# Antibody Fv variants against the ribonuclease P protein component

Target, ribonuclease P protein component (Terrabacteria group): MKHFNSIKKNRDFQEVYQNGRSLANKLLVMYIKKTDRPETRIGISVSRKVGNSVVRHRITRLIRESFRLHEDMVETGLDIVVVVRAAAKEENYKTIESAYLHLCGLHNILKKESK

Starting Fv: VH: QVQLPESGPRLVKPSETLSLTCSVSGESSSFNNQILTWIRQHPGKGLEWIGNIFGREPPSYSPSLKTRLTISIDTSKNQFYLRLNSATAADTAVYYCARSTNDENDGGGGSFAFRVWGQGTTVTVSS VL: DIVMTQSPLSLPVTPGEPASISCRSSQSLEFVNNKNLLDWYLQKPGQSPQLLIYLASNRYSGVPDRFSGSGSGTYFTLKISRVEAEDVGVYYCMQDLEDPYTFGQGTKVEIK

Binder residues are labeled HC (heavy chain) or LC (light chain), and unlabeled residues belong to the target. Numbering runs sequentially along each chain rather than by an antibody scheme. All structures and outcomes here are model predictions, plausible but untested by experiment.

The site centers on a target strand, R21 to A24, and the following loop, which carries N25 and K26. In the starting design, CDR-H3 lies along this strand, while CDR-H1 and CDR-H2 reach the loop and the helix bearing S98, H102 and L106. CDR-L1 covers the sheet residues V29, Y31 and V83 and extends to Y17, K49 and R85. Each variant is built on the incumbent, the best design so far, and compared with it.

## 1. HC positions 30 and 102

Replacing S with G at HC position 30 and N with S at HC position 102 is computed to be strongly unfavorable. HC S30 has no stable target contact, but HC N102, in CDR-H3, packs against L23 and A24 and hydrogen bonds to the A24 backbone. Serine may be too short to keep that bond, and glycine could loosen CDR-H1. The variant cannot be placed reliably on the target, so these explanations remain inferences. The starting design stays the incumbent.

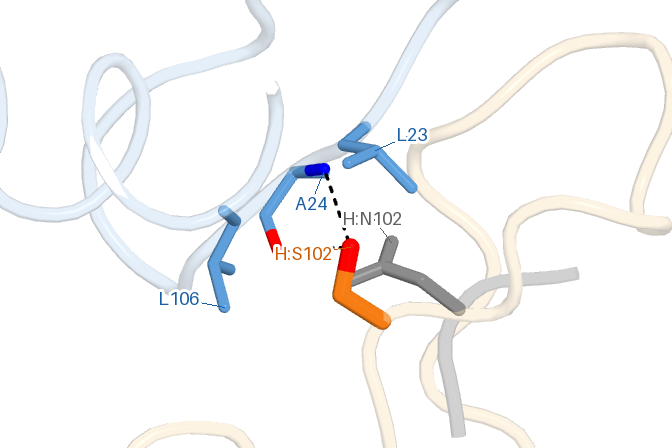
N to S at HC position 102 near L23, A24 and L106, with the old side chain in gray, the new one in orange and target residues in blue. Here and below, any dashes link polar atoms that lie close in one sampled model; the text goes by what most predictions agree on, which may be fewer bonds.

## 2. HC position 58 and LC position 98

This variant, with P to V at HC position 58 and E to P at LC position 98, scores below the incumbent. HC P58 hydrogen bonds to K26 through its backbone, and LC E98 only grazes A86. The model finds no dependable binding mode for the variant. Removing a proline from CDR-H2 or adding one to CDR-L3 could alter loop shape, but the contacts do not identify the cause.

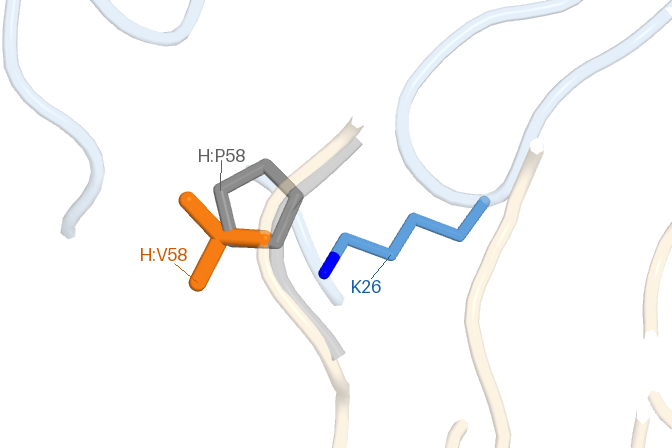
P to V at HC position 58, shown with K26.

## 3. HC positions 57 and 102

The combination of E to Y at HC position 57 and N to Y at HC position 102 is computed to be unfavorable. In the incumbent, HC E57 hydrogen bonds to S98 on the helix, and HC N102 to the A24 backbone. A tyrosine ring is much larger than the asparagine amide and may not fit against the strand. With the variant's placement uncertain, the two effects cannot be separated, and neither replacement is kept.

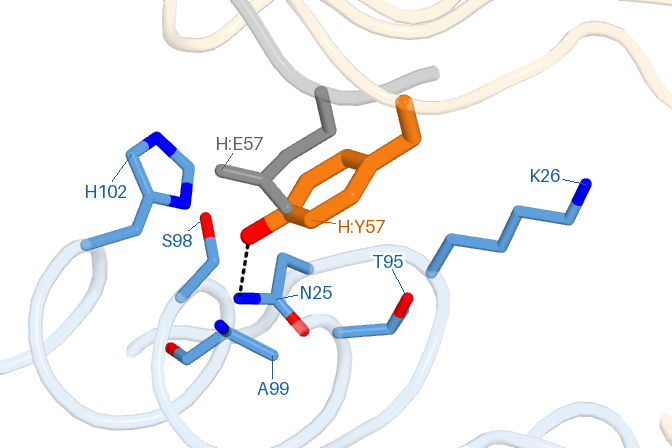
E to Y at HC position 57, with N25, K26, S98 and H102 nearby.

## 4. HC positions 52, 109 and 112

With N to E at HC position 52, G to W at HC position 109 and F to Q at HC position 112, the variant scores far below the incumbent. HC N52 has only marginal contact with K26. The other two residues are more closely engaged: the HC G109 backbone hydrogen bonds to S22, and HC F112 packs against A24, N25, K26 and R85. Tryptophan probably crowds the strand, while glutamine gives up a broad aromatic surface. No well-defined complex emerges to confirm either idea.

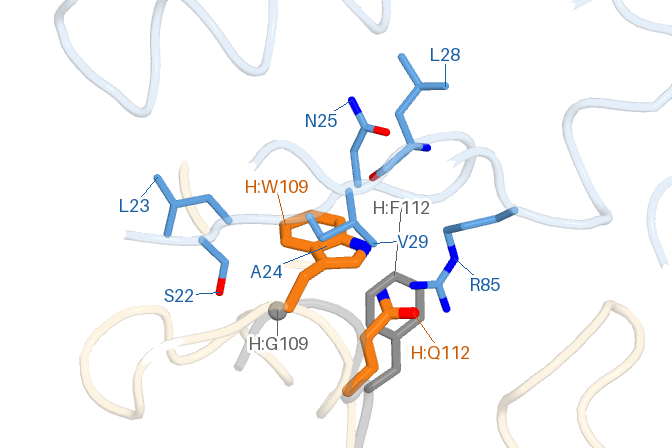
G to W at HC position 109 and F to Q at HC position 112, overlaid on the earlier pose near S22, A24, N25 and R85.

## 5. HC position 109 and LC position 33

A variant carrying G to L at HC position 109 and N to I at LC position 33 is computed to be strongly unfavorable. LC N33 lies at the edge of the interface, brushing Y17 and Y31. HC G109 again gains a bulky side chain, and again the docking is unresolved. Glycine may be what lets this stretch of backbone approach S22, although the LC replacement could also contribute.

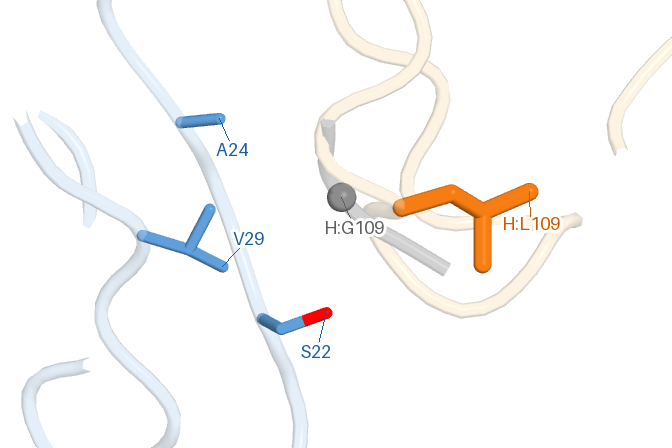
G to L at HC position 109, beside S22, A24 and V29.

## 6. HC positions 52 and 102

Changing N to D at HC position 52 and N to T at HC position 102 gives a variant that scores far below the incumbent. Aspartate might be expected to attract nearby K26, but the model offers no reliable structure in which to check this. Threonine, like serine, is shorter than asparagine and lacks its amide. Smaller and larger residues at HC position 102 have now both accompanied losses, which suggests a specific fit to the A24 backbone.

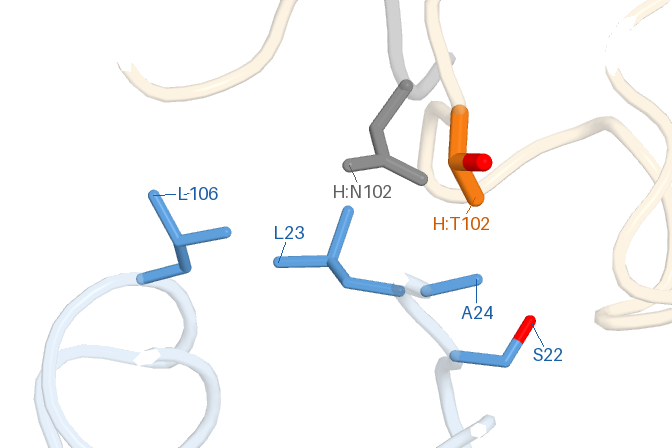
N to T at HC position 102, with S22, L23, A24 and L106.

## 7. HC positions 57 and 108 and LC position 30

Together, E to H at HC position 57, G to Y at HC position 108 and E to Q at LC position 30 are computed to be highly unfavorable. The original residues supply a hydrogen bond to S98, a slight contact with S22 and a backbone hydrogen bond to K49, respectively. The variant's orientation on the target is uncertain. A ring at HC position 108 may distort the glycine-rich part of CDR-H3, and losing two acidic residues may weaken attraction to this basic target.

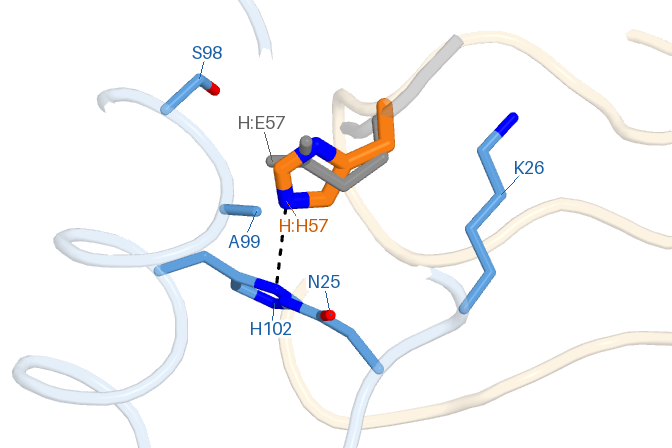
E to H at HC position 57, among N25, K26, S98 and H102.

## 8. HC position 110 and LC positions 97 and 101

The variant with G to R at HC position 110, L to Y at LC position 97 and Y to K at LC position 101 scores below the incumbent. The HC G110 backbone hydrogen bonds to R85, while LC L97 and LC Y101 lightly touch K49 and R85, respectively. Two of the replacements therefore introduce positive charge near a target arginine. Repulsion is a reasonable inference, though the model does not settle on a complex.

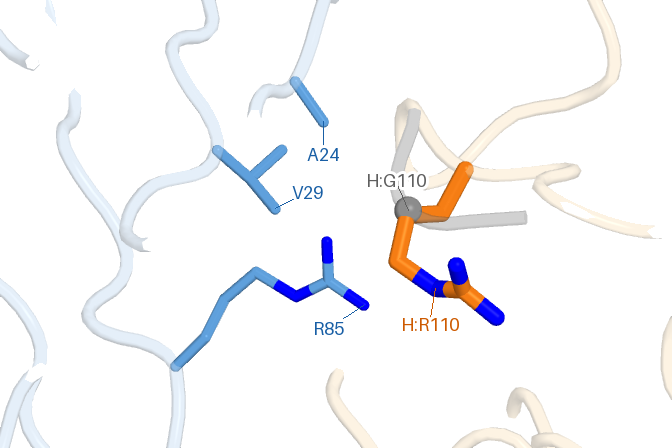
G to R at HC position 110, near A24, V29 and R85.

## 9. HC position 54 and LC positions 29 and 96

Replacing F with V at HC position 54, L with Y at LC position 29 and D with A at LC position 96 is computed to be strongly unfavorable. HC F54 spans the target's strand, loop and helix, packing against A24, N25, K26 and H102. Valine probably cannot fill that space. LC L29 and LC D96 make only glancing contacts with K49 and R85, although the latter's charge may complement the arginine. No trustworthy placement is available to apportion the loss.

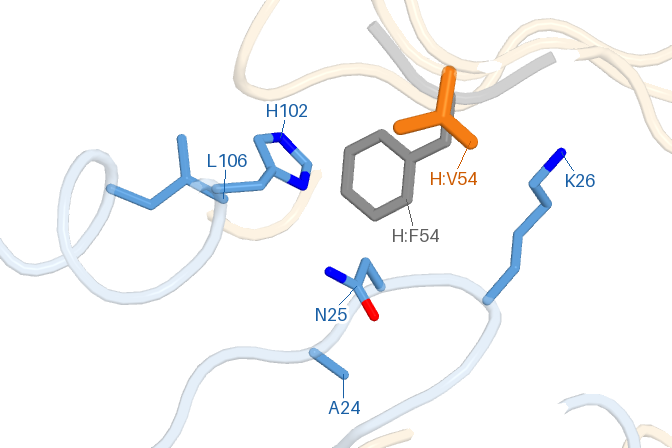
F to V at HC position 54, overlaid on the earlier pose with A24, N25, K26 and H102.

## 10. HC position 110 and LC position 37

With G to V at HC position 110 and L to T at LC position 37, the variant scores about level with the incumbent. HC V110 loses the backbone hydrogen bond to R85 and makes weak contacts with V29, Y31 and R85. LC T37 no longer makes the faint R85 contact of the leucine. HC position 110 thus appears able to accept a modest uncharged side chain, but the pair brings no gain and the starting design is retained.

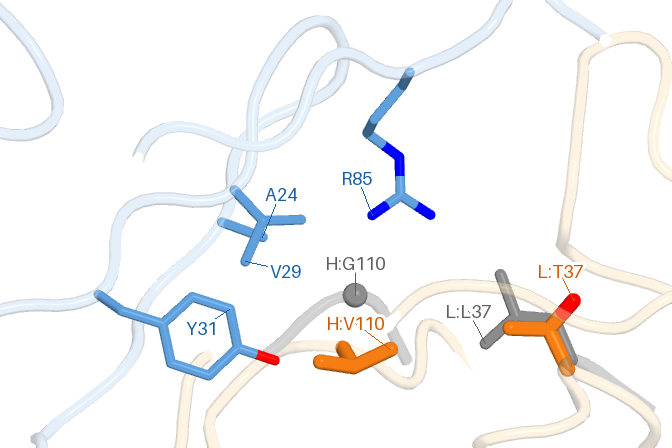
G to V at HC position 110 and L to T at LC position 37, with A24, V29, Y31 and R85.

## 11. HC position 109 and LC positions 30 and 31

This variant combines G to Y at HC position 109, E to W at LC position 30 and F to D at LC position 31, and it scores far below the incumbent. LC F31 packs against V29, V83 and R85, so aspartate would put a charge on a largely nonpolar patch. Tyrosine at HC position 109 raises the same crowding concern as tryptophan and leucine, and LC W30 adds bulk beside K49. The binding geometry is again undetermined.

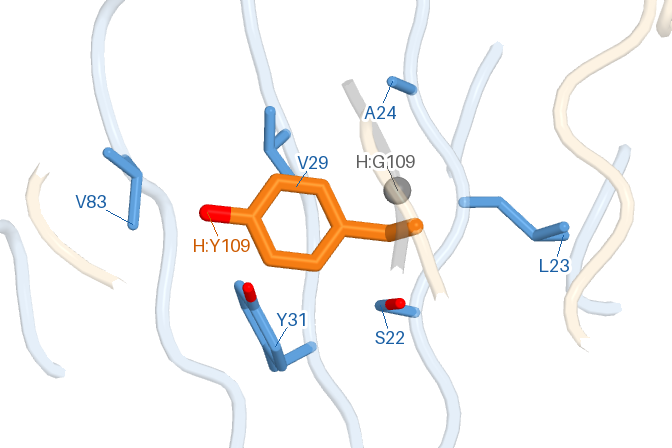
G to Y at HC position 109, overlaid on the earlier pose near S22, A24, V29 and Y31.

## 12. HC positions 57 and 106

The pairing of E to Y at HC position 57 with D to E at HC position 106 is computed to be favorable. HC Y57 trades the hydrogen bond to S98 for one to N25 and packs against N25 and K26. Tyrosine suits such a polar loop because it offers both a flat ring and a hydroxyl. HC position 106 has no stable target contact with either residue. Elsewhere, LC L97 gains packing against K49, while HC F54 loses contact with A24 and LC E30 loses its bond to K49.

The tyrosine is the likelier source of the gain, though it is not tested alone. Its presence here also suggests that HC Y102 was the liability in variant 3. This variant becomes the incumbent.

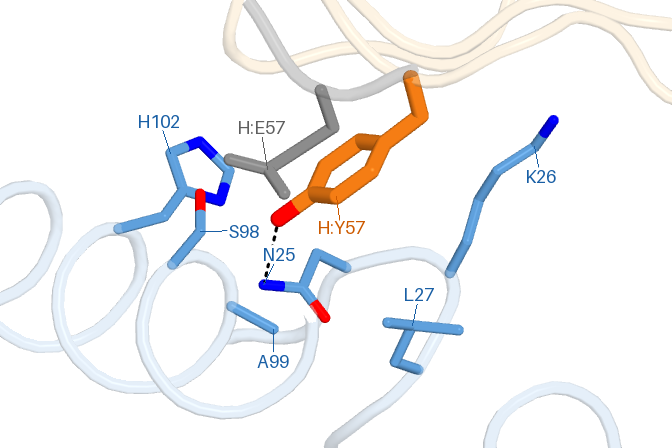
E to Y at HC position 57, with N25, K26, L27, S98 and H102.

## 13. HC position 28 and LC position 31

With S to P at HC position 28 and F to L at LC position 31, the variant scores above the incumbent. LC L31 keeps the packing against V29 and V83 but no longer reaches R85. HC position 28 stays clear of the target. The salt bridge from HC E104 to R21 is lost, as is the packing of LC L97 against K49.

These contact losses do not explain the improvement. Proline may stiffen CDR-H1, or leucine may fit the two valines more comfortably. Both replacements are carried forward.

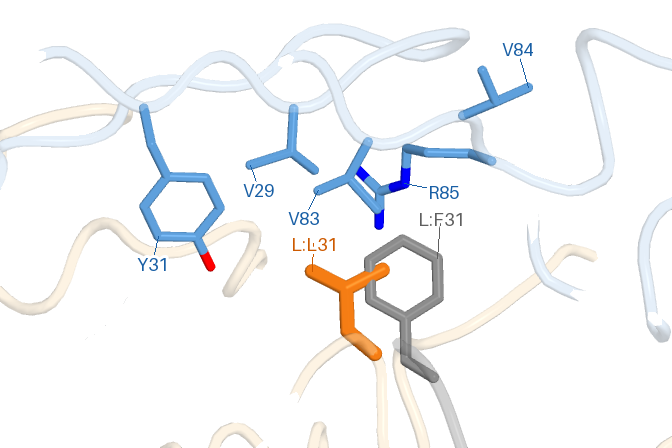
F to L at LC position 31, facing V29, Y31, V83 and R85.

## 14. HC positions 58 and 107 and LC position 33

Introducing P to K at HC position 58, G to N at HC position 107 and N to F at LC position 33 is computed to be roughly neutral. HC K58 preserves the backbone hydrogen bond to K26 and adds a salt bridge to E91. In the incumbent, LC N33 both packs against Q14 and hydrogen bonds to it, whereas phenylalanine keeps only the packing. HC position 107 remains out of steady contact.

Elsewhere, HC Y57 gains L27 and LC L97 regains K49, but HC N33 leaves L106 and HC N52 loses a hydrogen bond to K26. The changes appear to cancel, and variant 13 remains the incumbent.

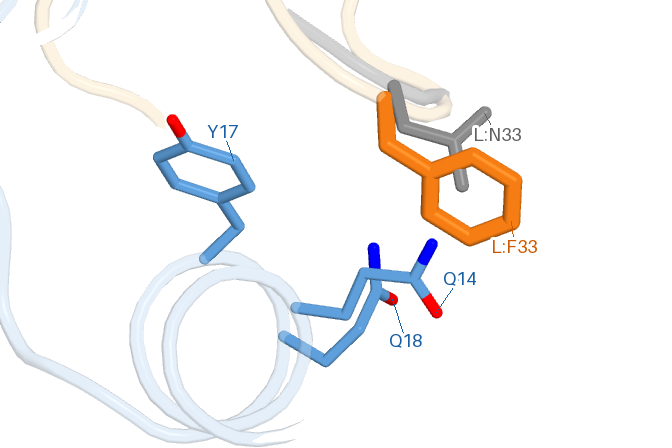
N to F at LC position 33, beside Q14, Y17 and Q18.

## 15. HC positions 55, 58 and 104

The variant with G to Y at HC position 55, P to K at HC position 58 and E to Y at HC position 104 scores above the incumbent. HC E104 has no stable contact in the incumbent, whereas HC Y104 packs against R21, S22, L23 and H107 and hydrogen bonds to H107, linking the strand and helix. HC K58 keeps the backbone bond to K26, this time without the E91 salt bridge. HC position 55 makes no steady contact before or after.

HC G109 also gains a backbone-to-backbone hydrogen bond with S22, and HC Y57 extends to L27. Hydrogen bonds are lost from HC N52 to K26, HC R56 to S98 and HC G110 to R85. HC Y104 is the most plausible contributor, but the gain belongs to the three replacements together, and all are kept.

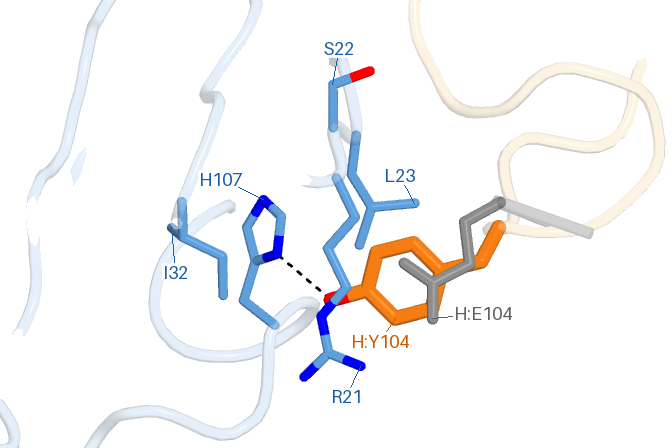
E to Y at HC position 104, with R21, S22, L23 and H107.

## Final design

Variant 15 is the best design overall and scores far above the start, with a confidently predicted interface. It carries HC P28, HC Y55, HC Y57, HC K58, HC Y104, HC E106 and LC L31.

Final Fv: VH: QVQLPESGPRLVKPSETLSLTCSVSGEPSSFNNQILTWIRQHPGKGLEWIGNIFYRYKPSYSPSLKTRLTISIDTSKNQFYLRLNSATAADTAVYYCARSTNDYNEGGGGSFAFRVWGQGTTVTVSS VL: DIVMTQSPLSLPVTPGEPASISCRSSQSLELVNNKNLLDWYLQKPGQSPQLLIYLASNRYSGVPDRFSGSGSGTYFTLKISRVEAEDVGVYYCMQDLEDPYTFGQGTKVEIK

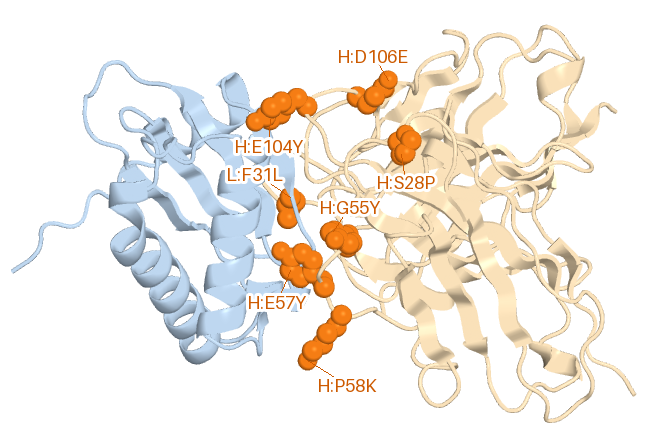
The final complex, with the target in pale blue, the binder in pale orange and side chains that differ from the start as orange spheres.

## What the predictions favor

The predictions favor a close fit along the target strand from R21 to A24. Asparagine at HC position 102 bonds to the A24 backbone, and glycine at HC position 109 lies against S22. Every variant that changes either residue fares worse, although each also carries other replacements.

Aromatic side chains are favored around this core. HC F54 and HC Y57 cover the N25 and K26 loop, HC F112 packs against A24 and R85, and HC Y104 spans the strand and H107. The tyrosines also form hydrogen bonds, HC Y57 with N25 and H102, and HC Y104 with H107. Further polar contacts run from HC N32 to H102, from HC S60 and the HC K58 backbone to K26, and from the LC S28 backbone to K49. The patch around V83, Y31 and Y17 suits nonpolar residues such as LC L31 and LC V32.

The predictions argue against bulk at HC position 109, loss of the amide at HC position 102 and removal of the rings at HC positions 54 and 112. They also caution against a charge at LC position 31 and added positive charge near R85. Because replacements are made in groups, these last preferences rest partly on chemical inference, and their effect on affinity remains a prediction.